The target was a RidA family protein from Pseudomonadota, or possibly one domain of it: MSAKPPLSPARVVGNLVFTSGQLARGADGAIVAGGIEAQAKQVMANLAEVLADNGCTPADVVKVTAWLTDASYGAAFNAAYREVFGEPYPARSTVVSGLLAPDALIEVEAIALKP

The starting design was a 92-residue minibinder: GLSVREILKRVLREAFLGGLTDKQLEGFYTINRVVLAAEKGDEDALKEFKKNKDKYKDSFKKFVKEAVKKIGDKEFIKMLKELAKILDKLLS

The predicted pose of the binder on its target:
Amino acid sequence: MSAKPPLSPARVVGNLVFTSGQLARGADGAIVAGGIEAQAKQVMANLAEVLADNGCTPADVVKVTAWLTDASYGAAFNAAYREVFGEPYPARSTVVSGLLAPDALIEVEAIALKP
Amino acid sequence: GLSVREILKRVLREAFLGGLTDKQLEGFYTINRVVLAAEKGDEDALKEFKKNKDKYKDSFKKFVKEAVKKIGDKEFIKMLKELAKILDKLLS
């Protein structure tokens, strides 16, 4: 119902793909239930979809920025992160911050280099 | 029916949430790049993909085997079969 937010899922500049921040929204658009473990898994799936739309895989990602609403969520985030990325891992910033979406515990964005 | 891009998005989502690893998804990412090249009319990219078609078809088959093990849903399997036909057509 509400207006489309003024953002692109990704922008491409040369060979670089910049994704918007991904939230743990399921197919219905709502933040998924199940706490940080479920949300981290969903966020990574959503990120992979945006990357795939632009011809990239997680292996093409060079930088990740993650916002967690609580420092205690770091271990669950790292577990989901290891399932998605491998050596050499992207450069990464992870910080504690409030998020604008209700019920969201995690937001992740990426920069990828097109192969 | 669903567009090729929508099929790709749904297959990726289900496979990813179904617990397939990055290595197990390699074959999916390959077909995704072939489809993107075809949609862009990138004939040079398609020629390069065709040079290695057996490798890419084998990689996709490996993905399908792993995906079917984890996701037995009939509709998902139907989408995998549609992607296989698309890959055969694009690399023919």
């Amino acid at each position: 119902m509400s207006a489309k937010p003024p953002l692109s899922p990704a922008r491409v500049v040369g060979n670089l793909v910049f994704t918007s921040g991904q939230l743990a929204r399921g197919a219905d658009g709502a933040i998924v239930a199940g706490g940080i473990e479920a949300q981290a898994k969903q966020v990574m799936a959503n990120l992979a979809e945006v990357l795939a739309d632009n011809g990239c895989t997680p292996a093409d990602v060079v930088k990740v920025t993650a916002w967690l609403t609580d420092a205690s969520y770091g271990a669950a985030f790292n577990a989901a992160y290891r399932e998605v990325f491998g050596e050499p891992y992207p450069a990464r910033s992870t910080v504690v911050s409030g998020l604008l979406a209700p019920d969201a515990l995690i937001e992740v964005e990426a920069i990828a280099l097109k192969p | 029916g669903l567009s090729v891009r929508e099929i790709l998005k749904r297959v990726l989502r289900e496979a990813f949430l179904g617990g397939l690893t990055d290595k197990q998804l390699e074959g999916f990412y390959t077909i995704n790049r072939v489809v993107l090249a075809a949609e862009k009319g990138d004939e040079d990219a398609l020629k390069e993909f065709k040079k290695n078609k057996d490798k890419y078809k084998d990689s996709f088959k490996k993905f399908v085997k792993e995906a079917v093990k984890k996701i037995g849903d009939k509709e998902f399997i139907k989408m995998l079969k549609e992607l296989a036909k698309i890959l055969d057509k694009l690399l023919s």

The site comprised the target helix from Lys41 to Asn54, the stretch from Gly55 to Asp60 that follows it, and a neighbouring patch around Val84. The binder's first helix lay along the target helix, while its second covered target Ala52, Asp53, Thr57 and Pro58. All structures and binding changes described here were predicted by a computational model, and none was observed experimentally. A script chose the substitutions, and each step modified the best design so far, called the incumbent.

Step 1 made the substitution Y29L in the binder's second helix, where Tyr29 rested against target Thr57 and Pro58. According to the model, Y29L likely diminished binding greatly. The variant could not be placed reliably on the target. Aromatic rings stack well against proline, and the shorter, branched leucine probably could not supply that broad face.

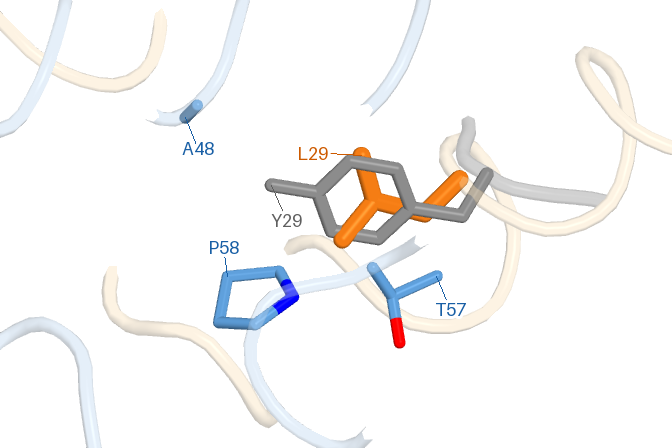
Y29L near target Ala48, Thr57 and Pro58, with the old side chain in gray, the new one in orange and target residues in blue. Only one of the repeated predictions is pictured each time, with dashes for its possible hydrogen bonds; the discussion ignores those that don't recur across predictions.

Step 2 introduced N32D in the same helix. Binder Asn32 sat against target Ala52 and hydrogen-bonded to its backbone. The substitution yielded a binder predicted to grip the target far less firmly than the incumbent, and no dependable complex emerged. Aspartate has nearly the shape of asparagine but lacks its amide donor, so it probably presented a negative charge to a backbone carbonyl that needed a hydrogen bond.

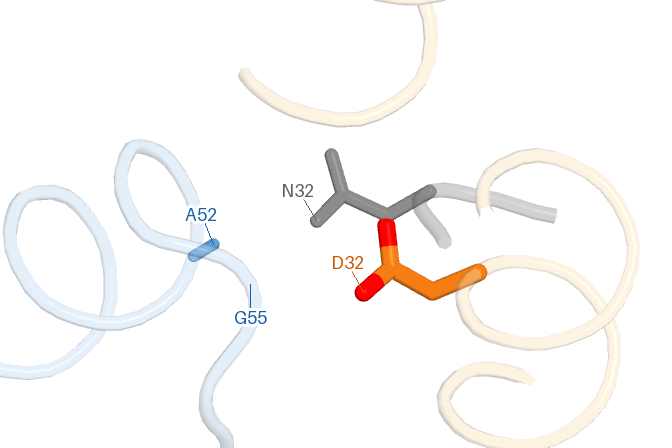
N32D beside target Ala52 and Gly55.

Step 3 tested R13Y in the first helix, where binder Arg13 lay against target Glu49 and formed a salt bridge with it. With R13Y in place, the modelled engagement was much worse than the incumbent's. The binding mode became uncertain. A bulky, rigid ring may have suited this polar part of the target helix less well than a flexible chain with hydrogen-bond donors at its tip.

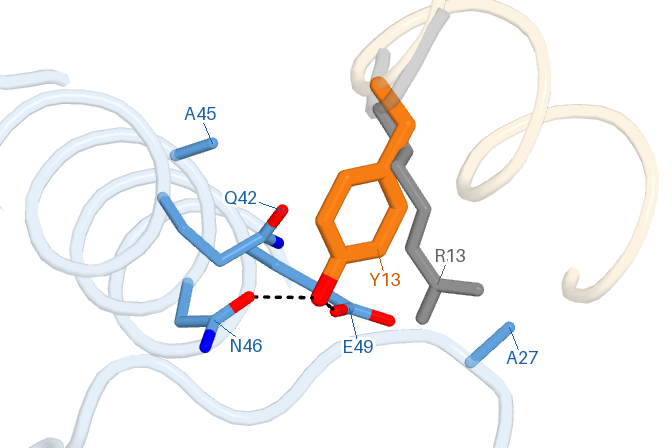
R13Y with target Gln42, Ala45, Asn46 and Glu49.

Step 4 tried N32T, again replacing the binder asparagine bonded to the backbone of target Ala52. Predicted binding suffered severely, and the model settled on no clear arrangement of the two proteins. Threonine can donate a hydrogen bond, but its hydroxyl sits closer to the main chain and may have fallen short. Its branching is also unfavourable in a helix.

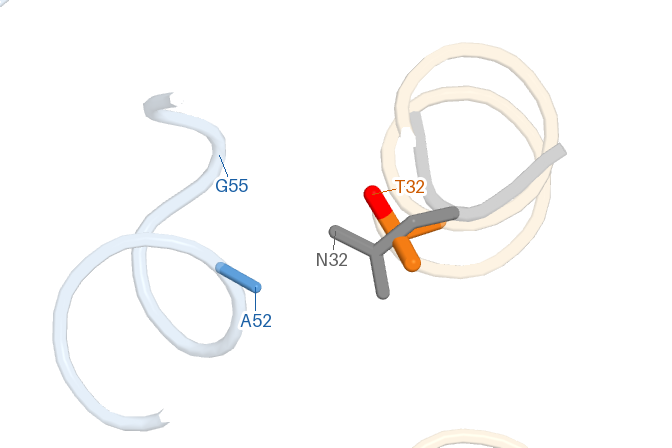
N32T next to target Ala52 and Gly55.

Step 5 placed G19D in the loop between the binder's first two helices, where Gly19 had no persistent contact with the target. The G19D form was predicted to perform worse than the incumbent, even though Asp19 gained a salt bridge with target Lys41. The contacts did not explain the decline. Possibly the turn depended on the backbone freedom of glycine, which an exposed ion pair could not repay.

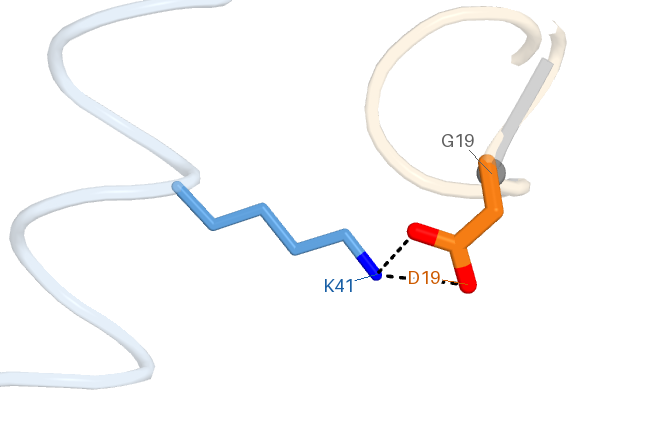
G19D and target Lys41.

Step 6 made R13G, removing the binder side chain that paired with target Glu49. The model indicated that R13G likely weakened binding by a large margin, and it gave no trustworthy pose. Glycine offered neither packing nor side-chain hydrogen bonds, and it may also have loosened the first helix.

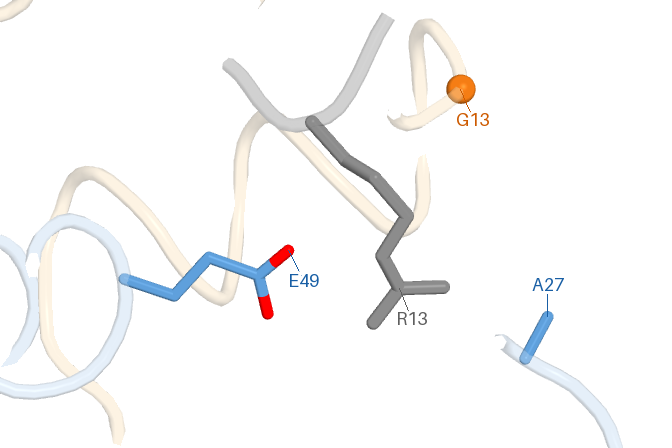
R13G overlaid on the incumbent's pose, with target Ala27 and Glu49.

Step 7 introduced D22T near the start of the second helix. Binder Asp22 only grazed target Pro58 and Val84. The resulting binder was predicted to grip far more firmly, and it became the incumbent. Thr22 formed a hydrogen bond with the backbone of target Val84. A small, neutral hydroxyl probably suited this spot better than a carboxylate, which would be costly to shield from water among nonpolar residues and lay near the acidic target Glu83.

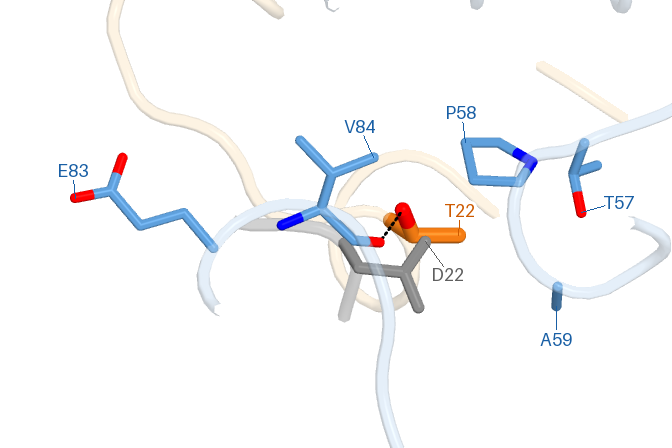
D22T among target Thr57, Pro58, Ala59, Glu83 and Val84.

Step 8 tested D73S in a binder loop, where Asp73 made no lasting contact with the target. With D73S in place, the target was engaged about as well as by the incumbent in the model, and the substitution was not kept. Ser73 also stayed clear of the target, consistent with an exchange of polar residues outside the interface.

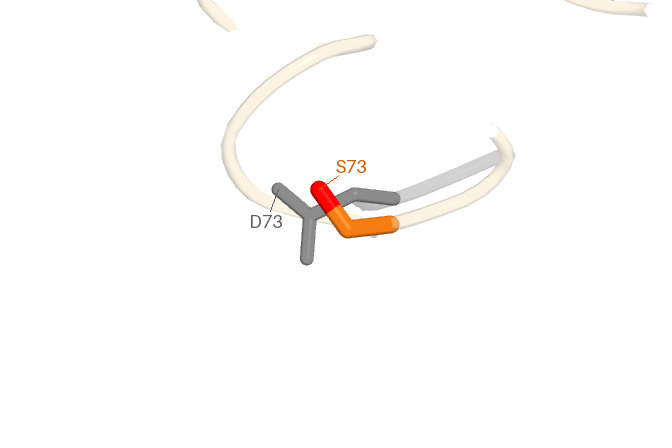
D73S, with no target residue close enough to be drawn.

Step 9 combined R13F, F16V and Y29W. Binder Arg13 paired with target Glu49, Phe16 covered target Met44, Ala45, Ala48 and Val84, and Tyr29 lay on target Thr57 and Pro58. Computed binding suffered heavily, with no reliable complex. A nonpolar ring at position 13 or a larger ring at position 29 might have fitted poorly, but the three substitutions could not be judged separately.

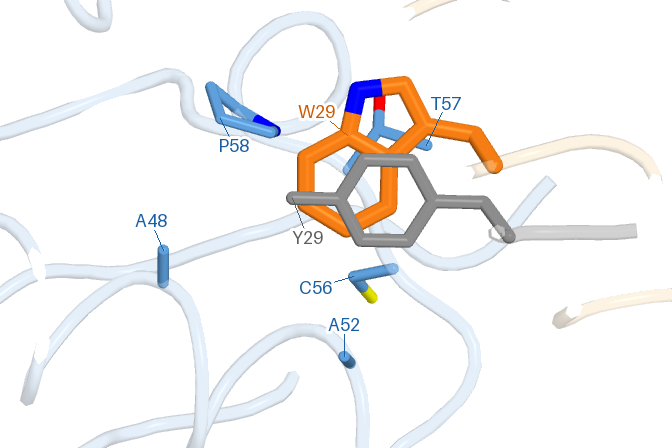
Y29W with target Ala48, Ala52, Cys56, Thr57 and Pro58.

Step 10 made Y29F, deleting just the hydroxyl from the binder ring on target Thr57 and Pro58. This form was predicted to perform worse than the incumbent. Phe29 retained both contacts. Elsewhere, binder Leu12 gained packing on target Ala48, while binder Phe16 lost touch with target Met44. Since phenylalanine preserved a defined complex and leucine had not, the ring appeared to do much of the work, with the hydroxyl perhaps refining its position.

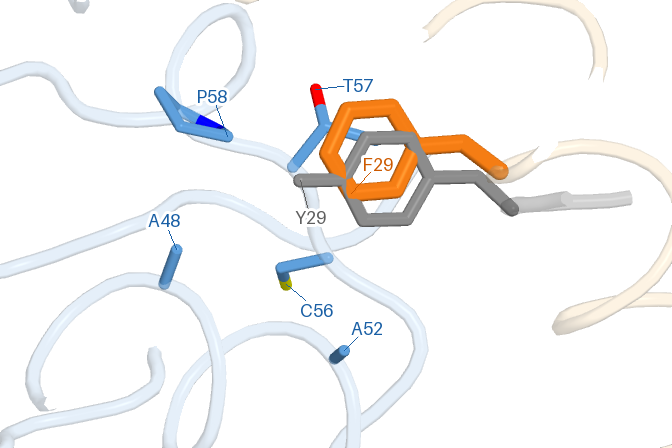
Y29F with target Ala48, Ala52, Thr57 and Pro58.

Step 11 combined R13A, F16Q and R33Y. Binder Arg13 paired with target Glu49, and Phe16 covered the nonpolar patch around target Ala45. Binder Arg33, in the second helix, hydrogen-bonded to the backbone of target Gly55 and formed a salt bridge with target Asp60. By the model's account, the combination likely reduced binding sharply, and the binder's placement was unresolved. Contacts on both helices had been disturbed together, so no single substitution could be blamed.

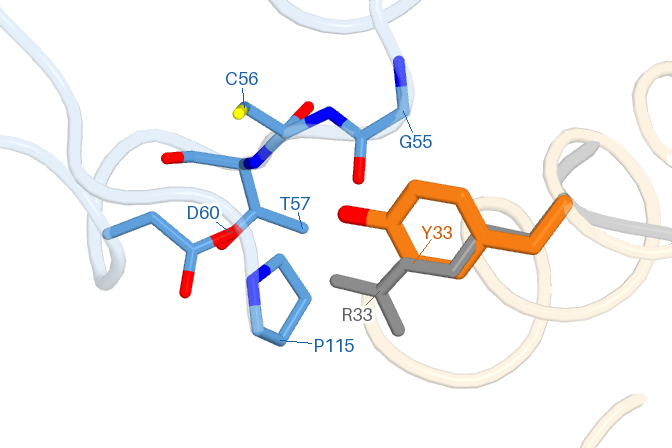
R33Y overlaid on the incumbent's pose, with target Gly55, Thr57, Asp60 and Pro115.

Step 12 tried R13N, replacing the binder arginine that paired with target Glu49. It yielded a binder expected to hold the target less firmly than the incumbent. Asn13 lost the salt bridge and hydrogen-bonded to target Gln42 instead. An amide could evidently find a partner here in the model, but this one was probably too short to reach Glu49 as well.

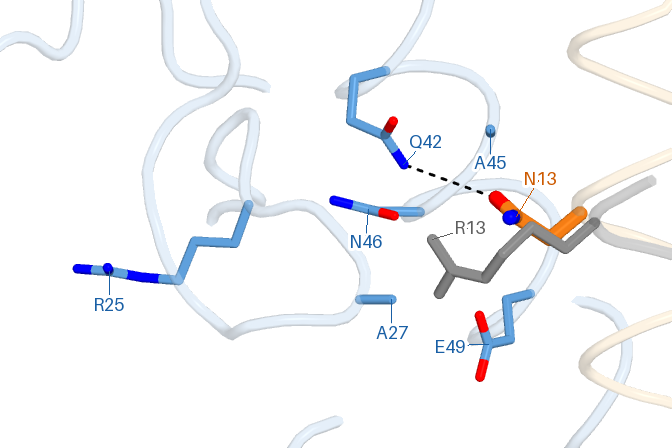
R13N with target Gln42, Ala45, Asn46 and Glu49.

Step 13 combined K9E, R13K and F16R along the first helix. Binder Lys9 lay against target Glu49, Arg13 paired with that same glutamate, and Phe16 covered target Met44, Ala45, Ala48 and Val84. With these substitutions in place, predicted engagement was far worse than the incumbent's, and no convincing pose was found. Glu9 may have been repelled by target Glu49 and Asp53, and Arg16 would have put a charge on a nonpolar patch, although neither effect was isolated.

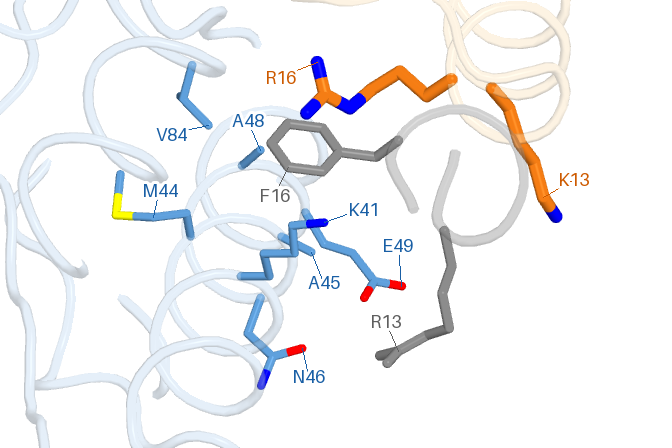
F16R and R13K with target Lys41, Met44, Ala45, Ala48, Glu49 and Val84.

Step 14 combined K9V, N32T and L36H. Binder Lys9 rested on target Glu49, Asn32 bonded to the backbone of target Ala52, and Leu36 lightly brushed the target from Ala52 to Gly55. Modelled binding suffered greatly, leaving the geometry of the complex in doubt. N32T alone had done the same to the starting design and might have sufficed here, so little could be learned about the other two.

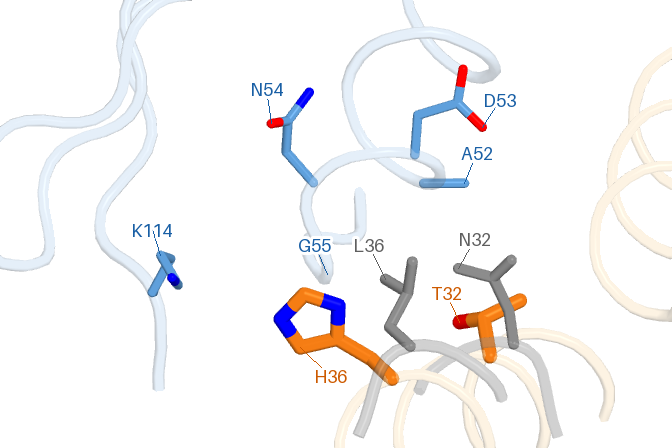
L36H and N32T with target Ala52, Asp53, Asn54, Gly55 and Lys114.

Step 15 introduced L12F in the first helix, where binder Leu12 leaned on target Glu49. The L12F form was computed to perform worse than the incumbent. Phe12 touched target Ala48 as well as Glu49. Binder Lys9 traded its packing on that glutamate for a salt bridge, and binder Arg13 gained packing there. These contacts did not account for the loss, though the larger ring may have strained the fit between the helices.

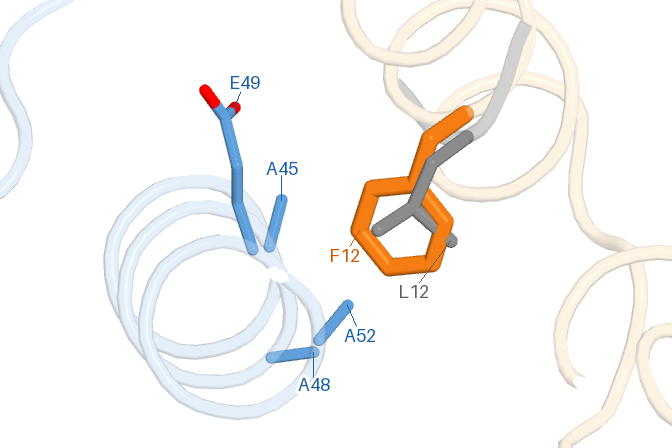
L12F against target Ala45, Ala48, Glu49 and Ala52.

Step 16 tested N32K at the binder position bonded to the backbone of target Ala52. The calculation suggested that N32K likely impaired binding severely, and the binder had no well-defined position. Lysine is a donor, but was probably too long for this close approach. Together with the aspartate and threonine variants, this pointed to a need for both the reach and the neutral amide of asparagine.

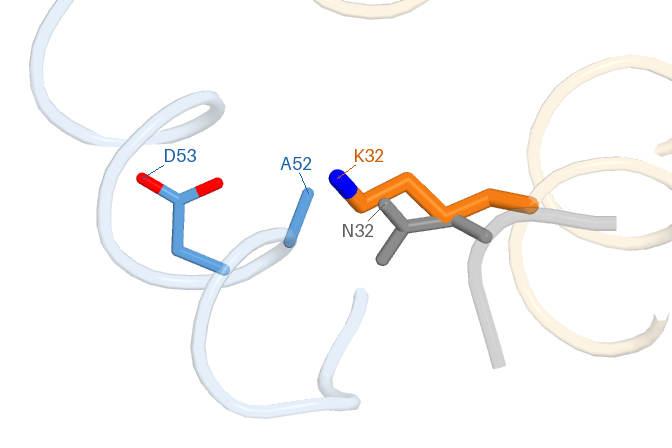
N32K beside target Ala52 and Asp53.

Step 17 made L36Q in the second helix, where binder Leu36 had only glancing contact with the target from Ala52 to Gly55. The resulting binder was predicted to grip less firmly than the incumbent. Gln36 hydrogen-bonded to the backbone of target Ala52 and Asp53, so the contacts gave no obvious cause. At the edge of an interface, such bonds may merely replace bonds to water.

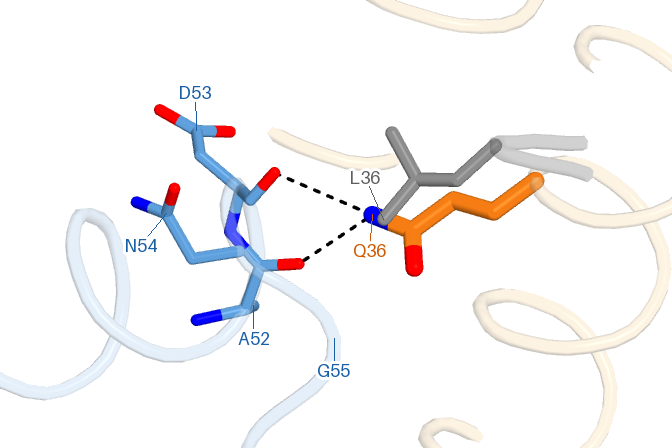
L36Q with target Ala52, Asp53, Asn54 and Gly55.

Step 18 combined K9R, F16V and V68T. Binder Lys9 lay on target Glu49, Phe16 covered target Met44, Ala45, Ala48 and Val84, and Val68, in the third helix, had no regular target contact. With all three substitutions in place, the target was engaged better in the model, and this variant became the incumbent. Arg9 kept the packing on target Glu49 and added a salt bridge with target Asp53. Val16 packed only on target Ala45, Thr68 remained out of contact, and binder Leu12 shifted from target Glu49 to Ala48. Arginine's longer reach was a plausible contributor, but credit could not be assigned. The result did suggest that position 16 could manage without a large ring.

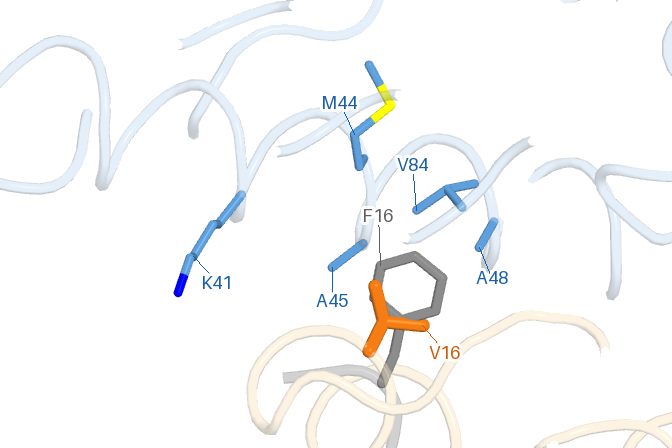
F16V with target Lys41, Met44, Ala45, Ala48 and Val84.

Step 19 introduced R13Q, replacing the binder arginine still paired with target Glu49. Predicted binding improved, and the substitution was kept. Gln13 hydrogen-bonded to target Gln42, Asn46 and Glu49 and packed on target Ala45, while binder Leu12 regained its contact with Glu49. Glutamine, one methylene longer than asparagine, probably had the reach to link these polar groups and outweigh the lost salt bridge. It was, however, tested only with the step 18 substitutions present.

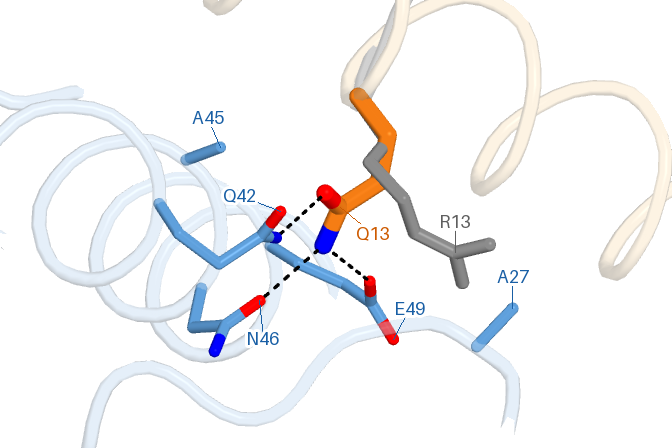
R13Q with target Gln42, Ala45, Asn46 and Glu49.

The best design overall carried K9R, R13Q, F16V, D22T and V68T, and was predicted to bind far better than the starting design, with a confidently modelled interface. Its sequence was: GLSVREILRRVLQEAVLGGLTTKQLEGFYTINRVVLAAEKGDEDALKEFKKNKDKYKDSFKKFVKEATKKIGDKEFIKMLKELAKILDKLLS

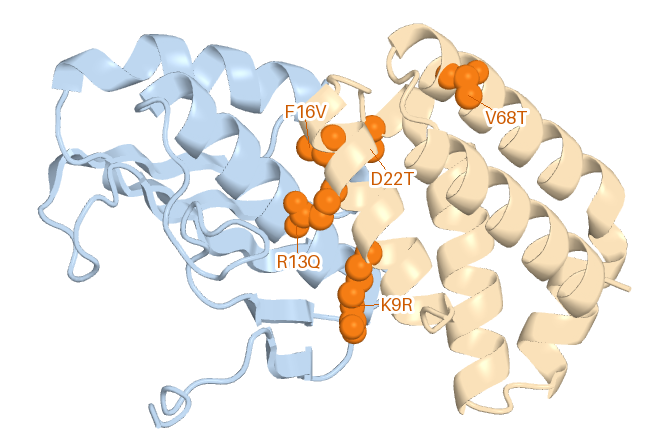
The whole final complex, with the target in pale blue, the binder in pale orange and the side chains that differ from the start as orange spheres.

Along the target helix, the predictions favored a long, neutral amide at binder position 13, facing target Gln42, Asn46 and Glu49. In the best design, binder Arg5 and Arg9 paired with target Asp53, and the aliphatic Leu12, Val16 and Leu17 covered the surface around target Ala45 and Ala48. Arg5 and Leu17 were never varied, and Arg9 and Val16 were supported only as part of a combination. On the binder's second helix, the predictions favored a small hydroxyl side chain, threonine, at position 22 for the backbone of target Val84, tyrosine at 29 against target Thr57 and Pro58, and asparagine at 32 for the backbone of target Ala52.

The predictions disfavored every tested replacement of binder Tyr29 and Asn32, aromatic or short side chains at position 13, phenylalanine at 12, aspartate at 19 or 22, and glutamine at 36. Extra polar contacts at the rim did not by themselves improve predicted binding. The model favored side chains whose length and hydrogen-bonding groups matched the target surface directly opposite.